The target was a STAS domain-containing protein from Rhodococcus.

Target sequence: MTVSDFTDVRSTAPARRHSIGIESYSPDLTVVRAVGELDMSARADLVNALDGALRGNAVVLLDLSAVDFMYSGAASVIVDAVERSDGRVEVFAPTRPARRVLDAVGASFIGEDPSAR

Starting minibinder sequence: SMVEEVQEKVKKLSEEELEELVEMVKRLYGPKLEETVRKLGGYTPEEAEEEFKKYIPKDEVPVAFLDIYIFLNS

Here is the predicted structure of the unmutated complex.
Amino acid sequence: MTVSDFTDVRSTAPARRHSIGIESYSPDLTVVRAVGELDMSARADLVNALDGALRGNAVVLLDLSAVDFMYSGAASVIVDAVERSDGRVEVFAPTRPARRVLDAVGASFIGEDPSAR
Amino acid sequence: SMVEEVQEKVKKLSEEELEELVEMVKRLYGPKLEETVRKLGGYTPEEAEEEFKKYIPKDEVPVAFLDIYIFLNS
Repeated sequence: MTVSDFTDVRSTAPARRHSIGIESYSPDLTVVRAVGELDMSARADLVNALDGALRGNAVVLLDLSAVDFMYSGAASVIVDAVERSDGRVEVFAPTRPARRVLDAVGASFIGEDPSAR
Repeated sequence: SMVEEVQEKVKKLSEEELEELVEMVKRLYGPKLEETVRKLGGYTPEEAEEEFKKYIPKDEVPVAFLDIYIFLNS
């Protein structure tokens, strides 16, 4: 059982160029922070982070301020999370690359500066 | 179609714009699509989709064309 060699493929996988973390600041606020380039490899990590953050009842702030590239599949995951949560996910996307992709996949106010209302 | 619109716009790119498109696709979808993107305007729409399917999962192919479309309309 534990003698499987599947875990020995270490140097054949490319290094990921993104990180996604969850920080619970209080029972009422969880921050999901994404950094780097959100390519196809980020999809599952993003789904898992958002699902994990939404398990409780906290407002979820998705902080994309450190994202400098984002594929439209990640944007679709984000739009779906905002819709499924009835807006309990709030998105902070101050950079143009993130806002352009979010707007293109049908996000009406996702990616806007929340303070700019 | 979006594929056809993408193909028409790719044909009109300068060398610099084409290199920028190629680099974006390589960063988001991997380096194996480079030649496909360079030849994108020369395929039929069906050939273009089939070429992408050789290198990325089939359910990501429409997503890749959307990202190219967004880039070309930026």

All structures and binding effects here were computed, not measured, and may be mistaken.

## Trial 1

The prediction for R27F/L28H placed it far below the template, meaning the best design so far, here the starting binder. Both mutations lay in the binder's helix 2. R27 had formed a salt bridge with target E37, packed against F69 and hydrogen-bonded through its backbone to the like-charged R17. L28 had nestled against target D39, F69, M70 and Y71. The variant could not be placed reliably, perhaps because it gave up a charge pair and a hydrophobic side chain together.

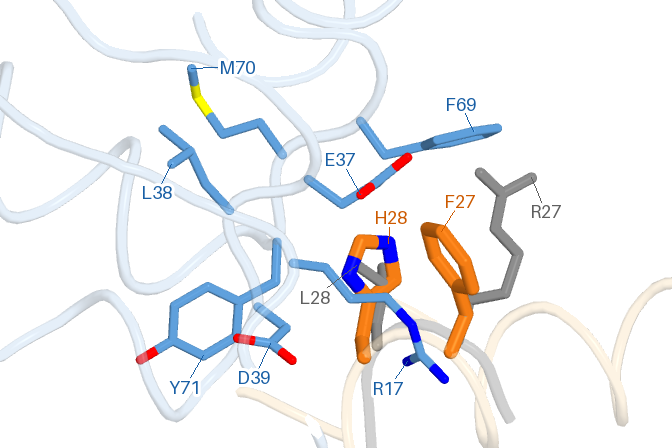
R27F/L28H is shown with old side chains in gray, new ones in orange and target residues, including R17, E37, F69 and Y71, in blue. In every panel, a dashed line is a polar contact in that particular model; the text follows the consensus of the predictions, so the two can differ.

## Trial 2

As a result of R27Y/L28Q, much of the predicted affinity was lost, and no dependable binding mode emerged. Tyrosine could not replace arginine's charge opposite target E37, while glutamine put a polar amide where leucine had met the rings of target F69 and Y71. Either could have been responsible.

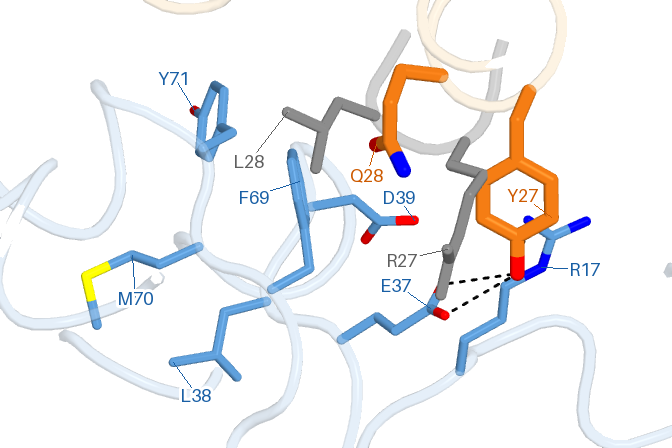
R27Y/L28Q is shown beside target R17, E37, F69 and Y71.

## Trial 3

For L28A/D67S, predicted binding was lower. In the binder's helix 5, D67 had packed against target Y71 and S72 and hydrogen-bonded to both the backbone and side chain of S72. Serine kept only the side-chain bond, and binder V63 and L66 lost their packing on S72. A28 still met target F69 and Y71 and gained a backbone hydrogen bond with M40, so the looser hold on S72 seemed the likelier cost.

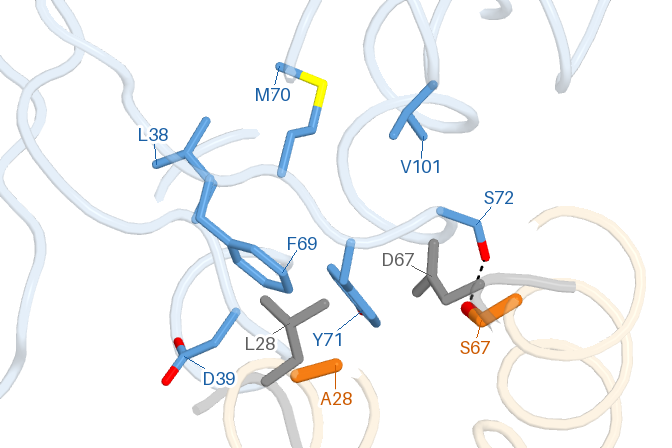
L28A/D67S is shown with target F69, M70, Y71 and S72.

## Trial 4

M24Y/D67L appeared strongly detrimental to modelled binding, leaving the binder's position uncertain. M24, in helix 2, had only grazed target F69. Leucine at 67 resembled aspartate in size but could not make its hydrogen bonds to target S72, a plausible cause, although the bulkier Y24 may also have interfered.

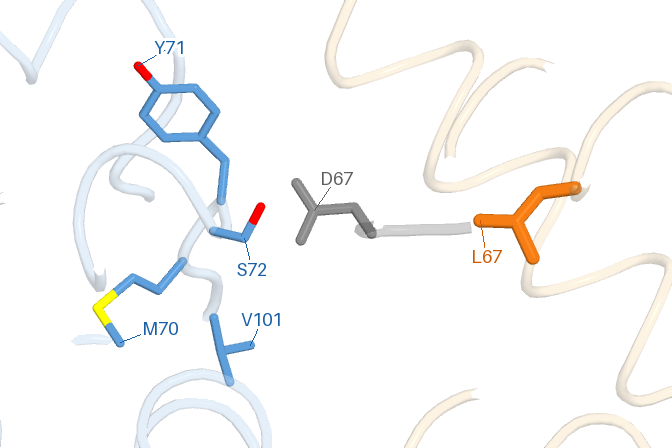
D67L is laid onto the template's pose near target M70, Y71, S72 and V101.

## Trial 5

Variant E60Y/I70V was predicted to be sharply affinity-lowering and gave no reliable complex. In helix 5, binder E60 had rested against target M40 and Y71 and hydrogen-bonded to Y71, while I70 had covered target A104. A rigid ring may have fitted poorly in place of the flexible glutamate, and valine offered less reach toward A104.

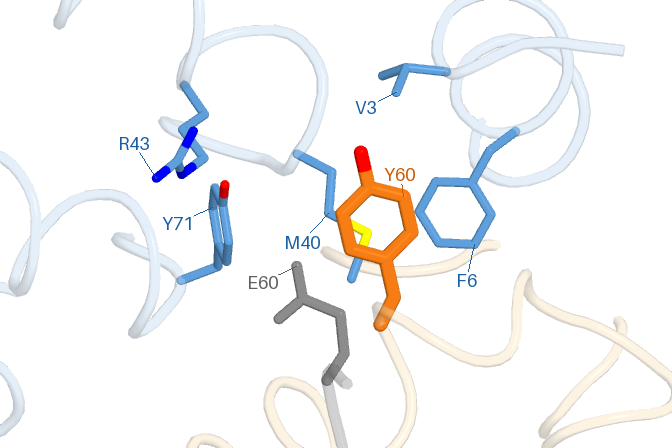
E60Y is shown near target M40, R43 and Y71.

## Trial 6

Modelling of R27K/L28Y put it below the template. K27 kept the positive charge and the contact with target F69, yet lost the salt bridge to E37 and the hydrogen bond to R17. Charge alone apparently did not reproduce arginine's longer, forked side chain. Y28 lay against target F69, M70 and Y71 and gained a backbone bond with M40, but no longer packed against D39.

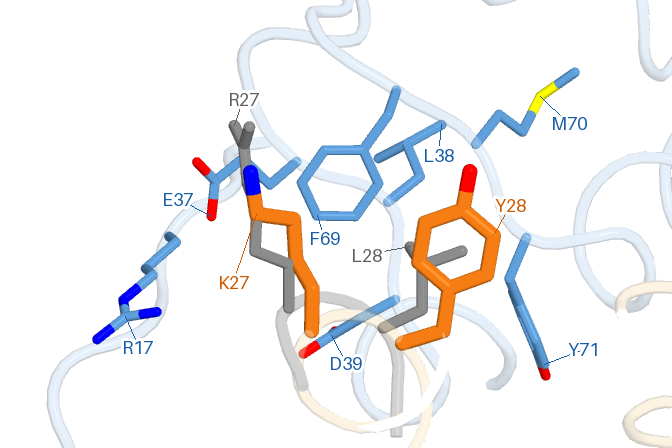
R27K/L28Y is shown with target R17, E37, D39, F69 and Y71.

## Trial 7

With Y29A/S74T, computed affinity fell steeply, and the binder found no convincing placement. Y29, in helix 2, had packed against target M40 and Y71, whereas S74, at the binder's C terminus, had merely brushed target R100. Removing an aromatic ring from a hydrophobic contact probably mattered more than adding a methyl group at the edge.

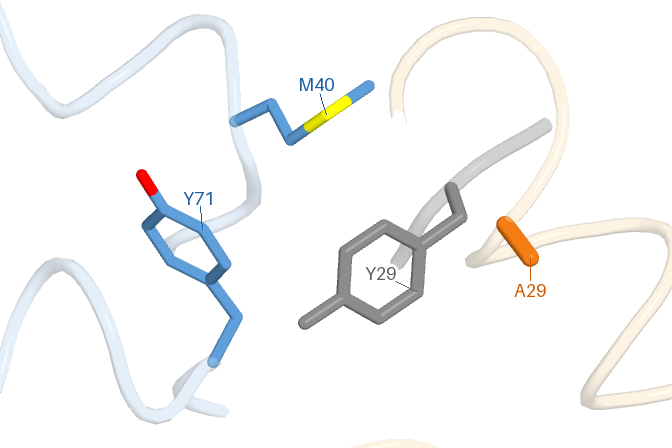
Y29A is overlaid on the template's pose beside target M40 and Y71.

## Trial 8

For V63I/I70V, predicted binding was much lower, although each side chain changed by just one carbon. Binder V63, in helix 5, had packed against target Y71 and S72. Isoleucine kept those contacts and reached G73, but its backbone no longer hydrogen-bonded to S72. V70 only skimmed target R100 and A104. The lost bond and the thinner packing at A104 could both have contributed.

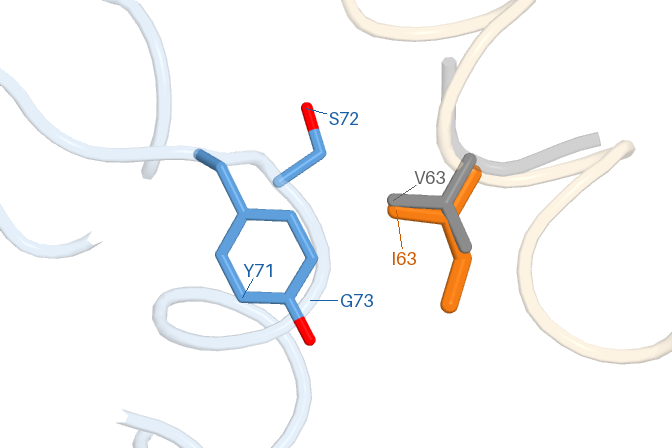
V63I is shown against target Y71, S72 and G73.

## Trial 9

L28Y/L66I appeared detrimental to predicted binding. Y28 again traded packing against target D39 for a backbone bond with M40. In helix 5, L66 had leaned on target S72, which isoleucine, branching closer to the backbone, hardly reached. New contacts from binder P57 to target M40 and from binder E60 to target R43 were evidently not enough to compensate.

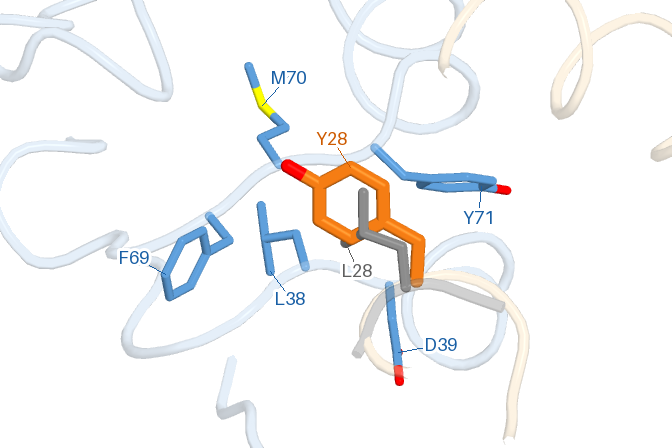
L28Y is shown among target D39, F69, M70 and Y71.

## Trial 10

Variant V63A/D67Q was modelled as strongly affinity-lowering, with no trustworthy pose. Both original residues had packed against target Y71 and S72. Alanine offered less hydrophobic surface, and glutamine, longer than aspartate and neutral, may have missed the geometry needed to hydrogen-bond with S72.

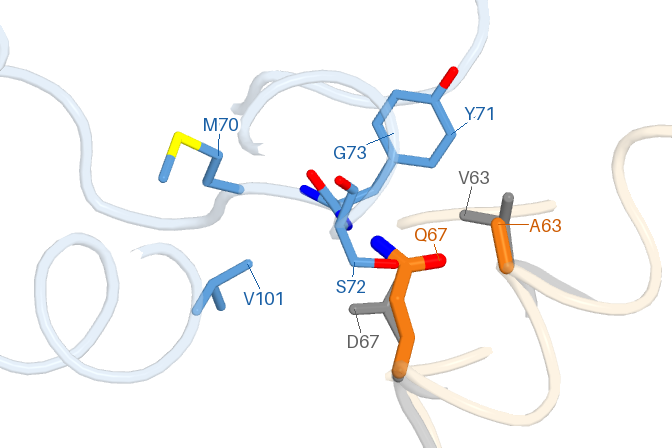
V63A/D67Q is laid onto the template's pose at target Y71, S72 and G73.

## Trial 11

The prediction for R27W/Y29V ranked it far beneath the template and left the complex unresolved. Tryptophan had no charge to pair with target E37, and valine was probably too short to cover target M40 and Y71 as tyrosine had. Valine also tends to sit poorly in helices, which may have unsettled helix 2.

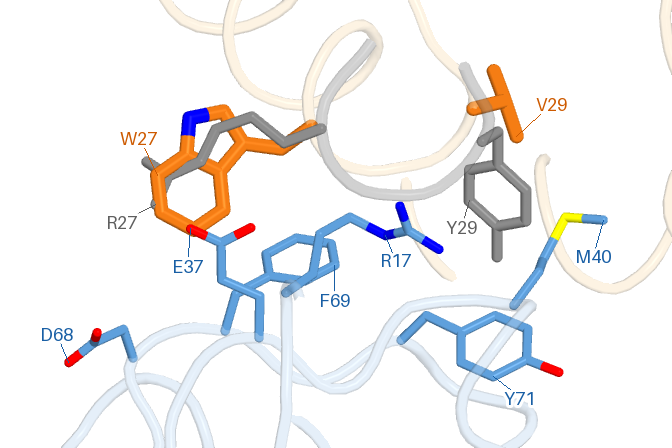
R27W/Y29V is shown with target E37, M40, F69 and Y71.

## Trial 12

As a result of E60D/D67A, a great deal of predicted affinity was lost, along with any clear binding mode. Aspartate preserved the charge at binder position 60 but may have fallen short of target Y71. Alanine at 67 removed the carboxylate that had engaged target S72, so the effect of shortening E60 could not be separated out.

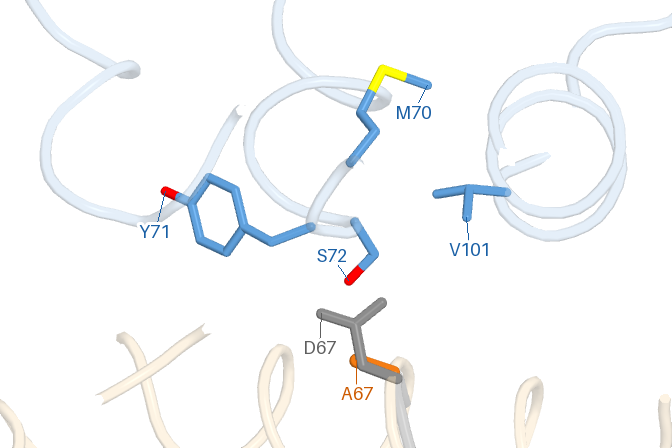
D67A is overlaid on the template's pose near target Y71, S72 and V101.

## Trial 13

For L28I/I70V, modelled binding was far lower, and the binder could not be confidently positioned. Both side chains stayed hydrophobic, which suggested a problem of shape, either at binder 28 beside target F69 and Y71 or at binder 70 beside target A104. I70V had also accompanied large predicted losses in trials 5 and 8, though it was never tested alone.

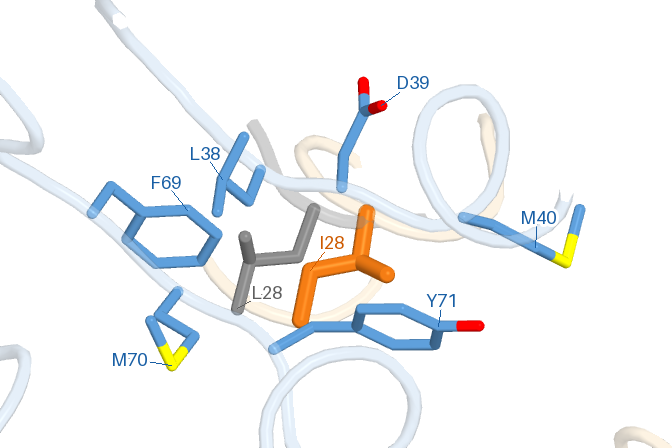
L28I is shown beside target D39, M40, F69 and Y71.

## Trial 14

V63M/L66W appeared roughly inconsequential for predicted binding, so the starting design remained the template. M63 packed against target S72 and G73, giving up the Y71 contact and the backbone bond to S72, while W66 stayed against S72. Elsewhere, binder L28 gained a backbone bond with target M40, P57 met M40, and E60 paired with target R43. These gains and losses may have cancelled, and there seemed to be room for larger side chains here.

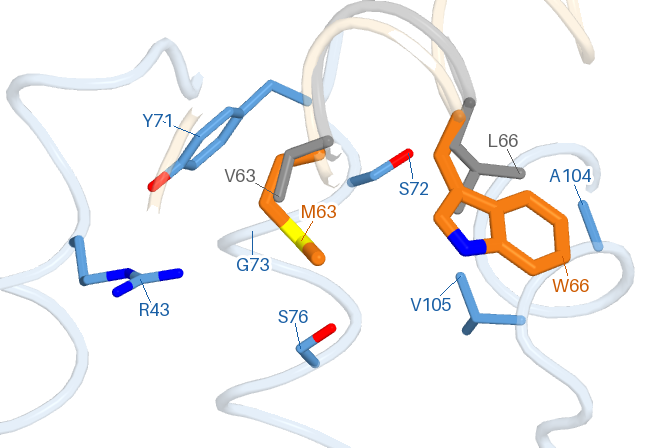
V63M/L66W is shown with target R43, S72, G73, S76 and V105.

## Trial 15

Variant R27Y/D67N was predicted to lower affinity greatly and had no well-defined pose. Asparagine kept aspartate's shape but exchanged an accepting oxygen for a donating group, which may have suited target S72 poorly. Tyrosine also removed the charge facing target E37, so both binder helices stood to lose a polar anchor.

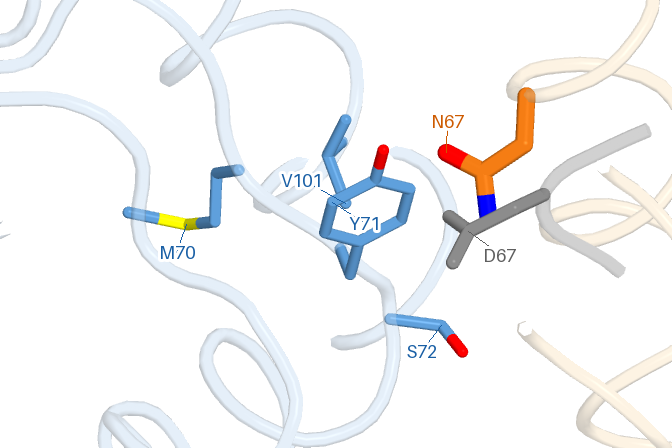
D67N is shown near target M70, Y71, S72 and V101.

## Trial 16

Modelling of M24Y/E60F placed it far below the template, without a credible complex. Phenylalanine could not supply the hydrogen bond that E60 had made to target Y71, and its hydrophobicity apparently offered no rescue beside target M40. The part played by Y24 again remained unclear.

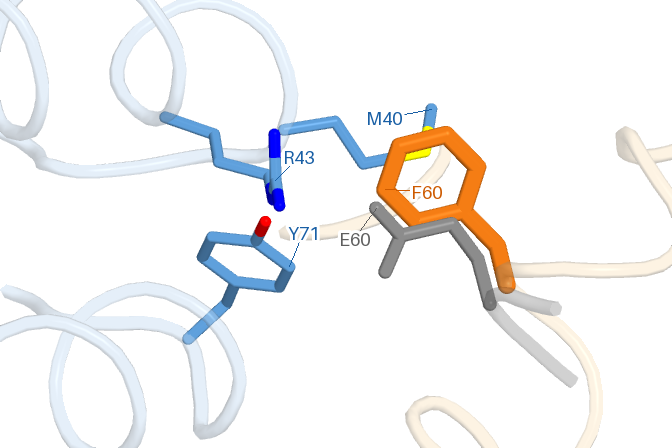
E60F is shown beside target M40, R43 and Y71.

## Trial 17

As a result of V63F/S74N, predicted affinity was gained, and this variant became the template. Where valine had touched target Y71 and S72, F63 spread across R43, S72, G73 and S76 while keeping its backbone bond to S72. Because glycine has no side chain, G73 plausibly left a shallow surface that suited a flat ring.

Binder D59 and E60 also gained salt bridges with target R43, and L28 gained the backbone bond with target M40. N74, like the serine before it, scarcely met target R100. The contacts therefore pointed toward F63, although neither mutation was tried separately.

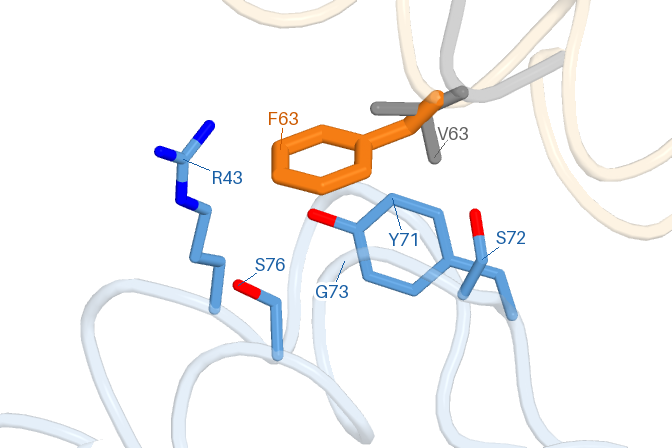
V63F is shown against target R43, Y71, S72, G73 and S76.

## Trial 18

For L28A/Y29F, predicted binding was higher than for the V63F/S74N template, and both mutations were carried forward. A28 no longer packed against target D39 but retained F69, Y71 and the backbone bond with M40. F29 covered target M40 and Y71 as tyrosine had, suggesting that the ring mattered and the hydroxyl was dispensable. Binder F63 lost its packing on target S72.

These contacts did not explain the gain. L28A had also been part of the predicted loss in trial 3, a reminder that a pair's outcome cannot simply be assigned to each member.

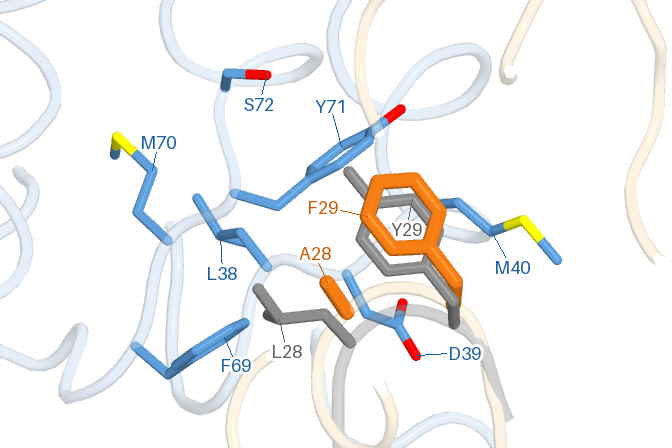
L28A/Y29F is shown with target D39, M40, F69 and Y71.

## Trial 19

M24L/E60W appeared highly detrimental to predicted binding and was not kept. In the template, binder M24 had packed against target F69, and E60 had engaged target M40, R43 and Y71. The binder now shifted, and neither new residue held a consistent contact. Binder P57 also parted from target M40, and D59 and F63 from target R43. Replacing a well-connected carboxylate with a bulky indole may have dislodged this whole region, though M24L could have contributed.

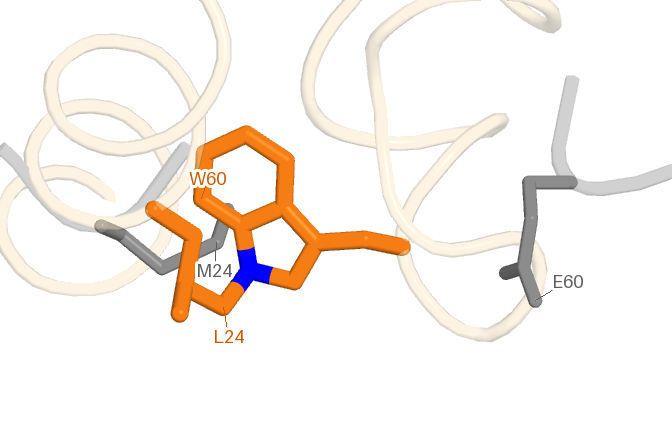
M24L/E60W is shown with the old binder laid onto the new pose and no target residue near enough to draw.

## The resulting design

The best design came from trial 18 and carried L28A/Y29F/V63F/S74N. It was predicted to bind far better than the starting design, with a confidently modelled interface.

Final sequence: SMVEEVQEKVKKLSEEELEELVEMVKRAFGPKLEETVRKLGGYTPEEAEEEFKKYIPKDEVPFAFLDIYIFLNN

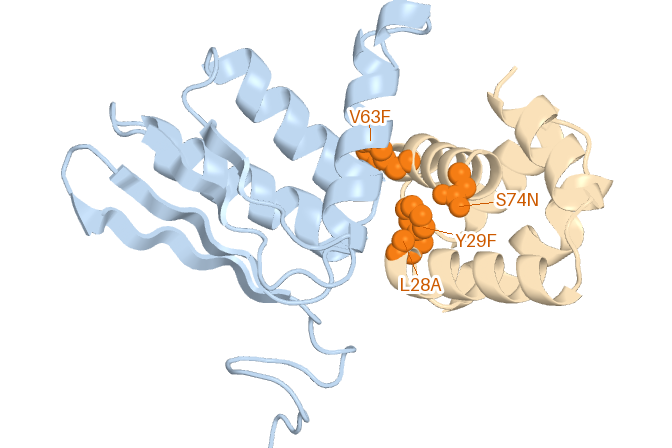
The final complex is shown with the target in pale blue, the binder in pale orange and the L28A/Y29F/V63F/S74N side chains as orange spheres.

## What the target wanted

The predictions favored a binder that gripped the target's F69 to S76 stretch and the nearby M40 and R43 with helices 2 and 5. Because mutations always came in pairs, each positional preference remained an inference.

On helix 2, they favored arginine at 27 to pair with target E37 and an aromatic ring at 29 over target M40 and Y71. Alanine sufficed at 28, where the backbone bonded to target M40, and M24 added packing against target F69. On helix 5, they favored acidic residues at 59 and 60 facing target R43, with glutamate at 60 also reaching Y71, and phenylalanine at 63 across target R43, G73 and S76. Aspartate at 67 supplied hydrogen bonds to target S72, and isoleucine at 70 covered target A104. Binder L66 lent support at S72, as did the loop residues I56 and P57 at M40.

The predictions disfavored every variant that replaced R27, E60 or D67, even conservatively, as well as those that removed the ring at 29 or shortened I70. Added bulk fared best at 63, with those polar anchors left intact.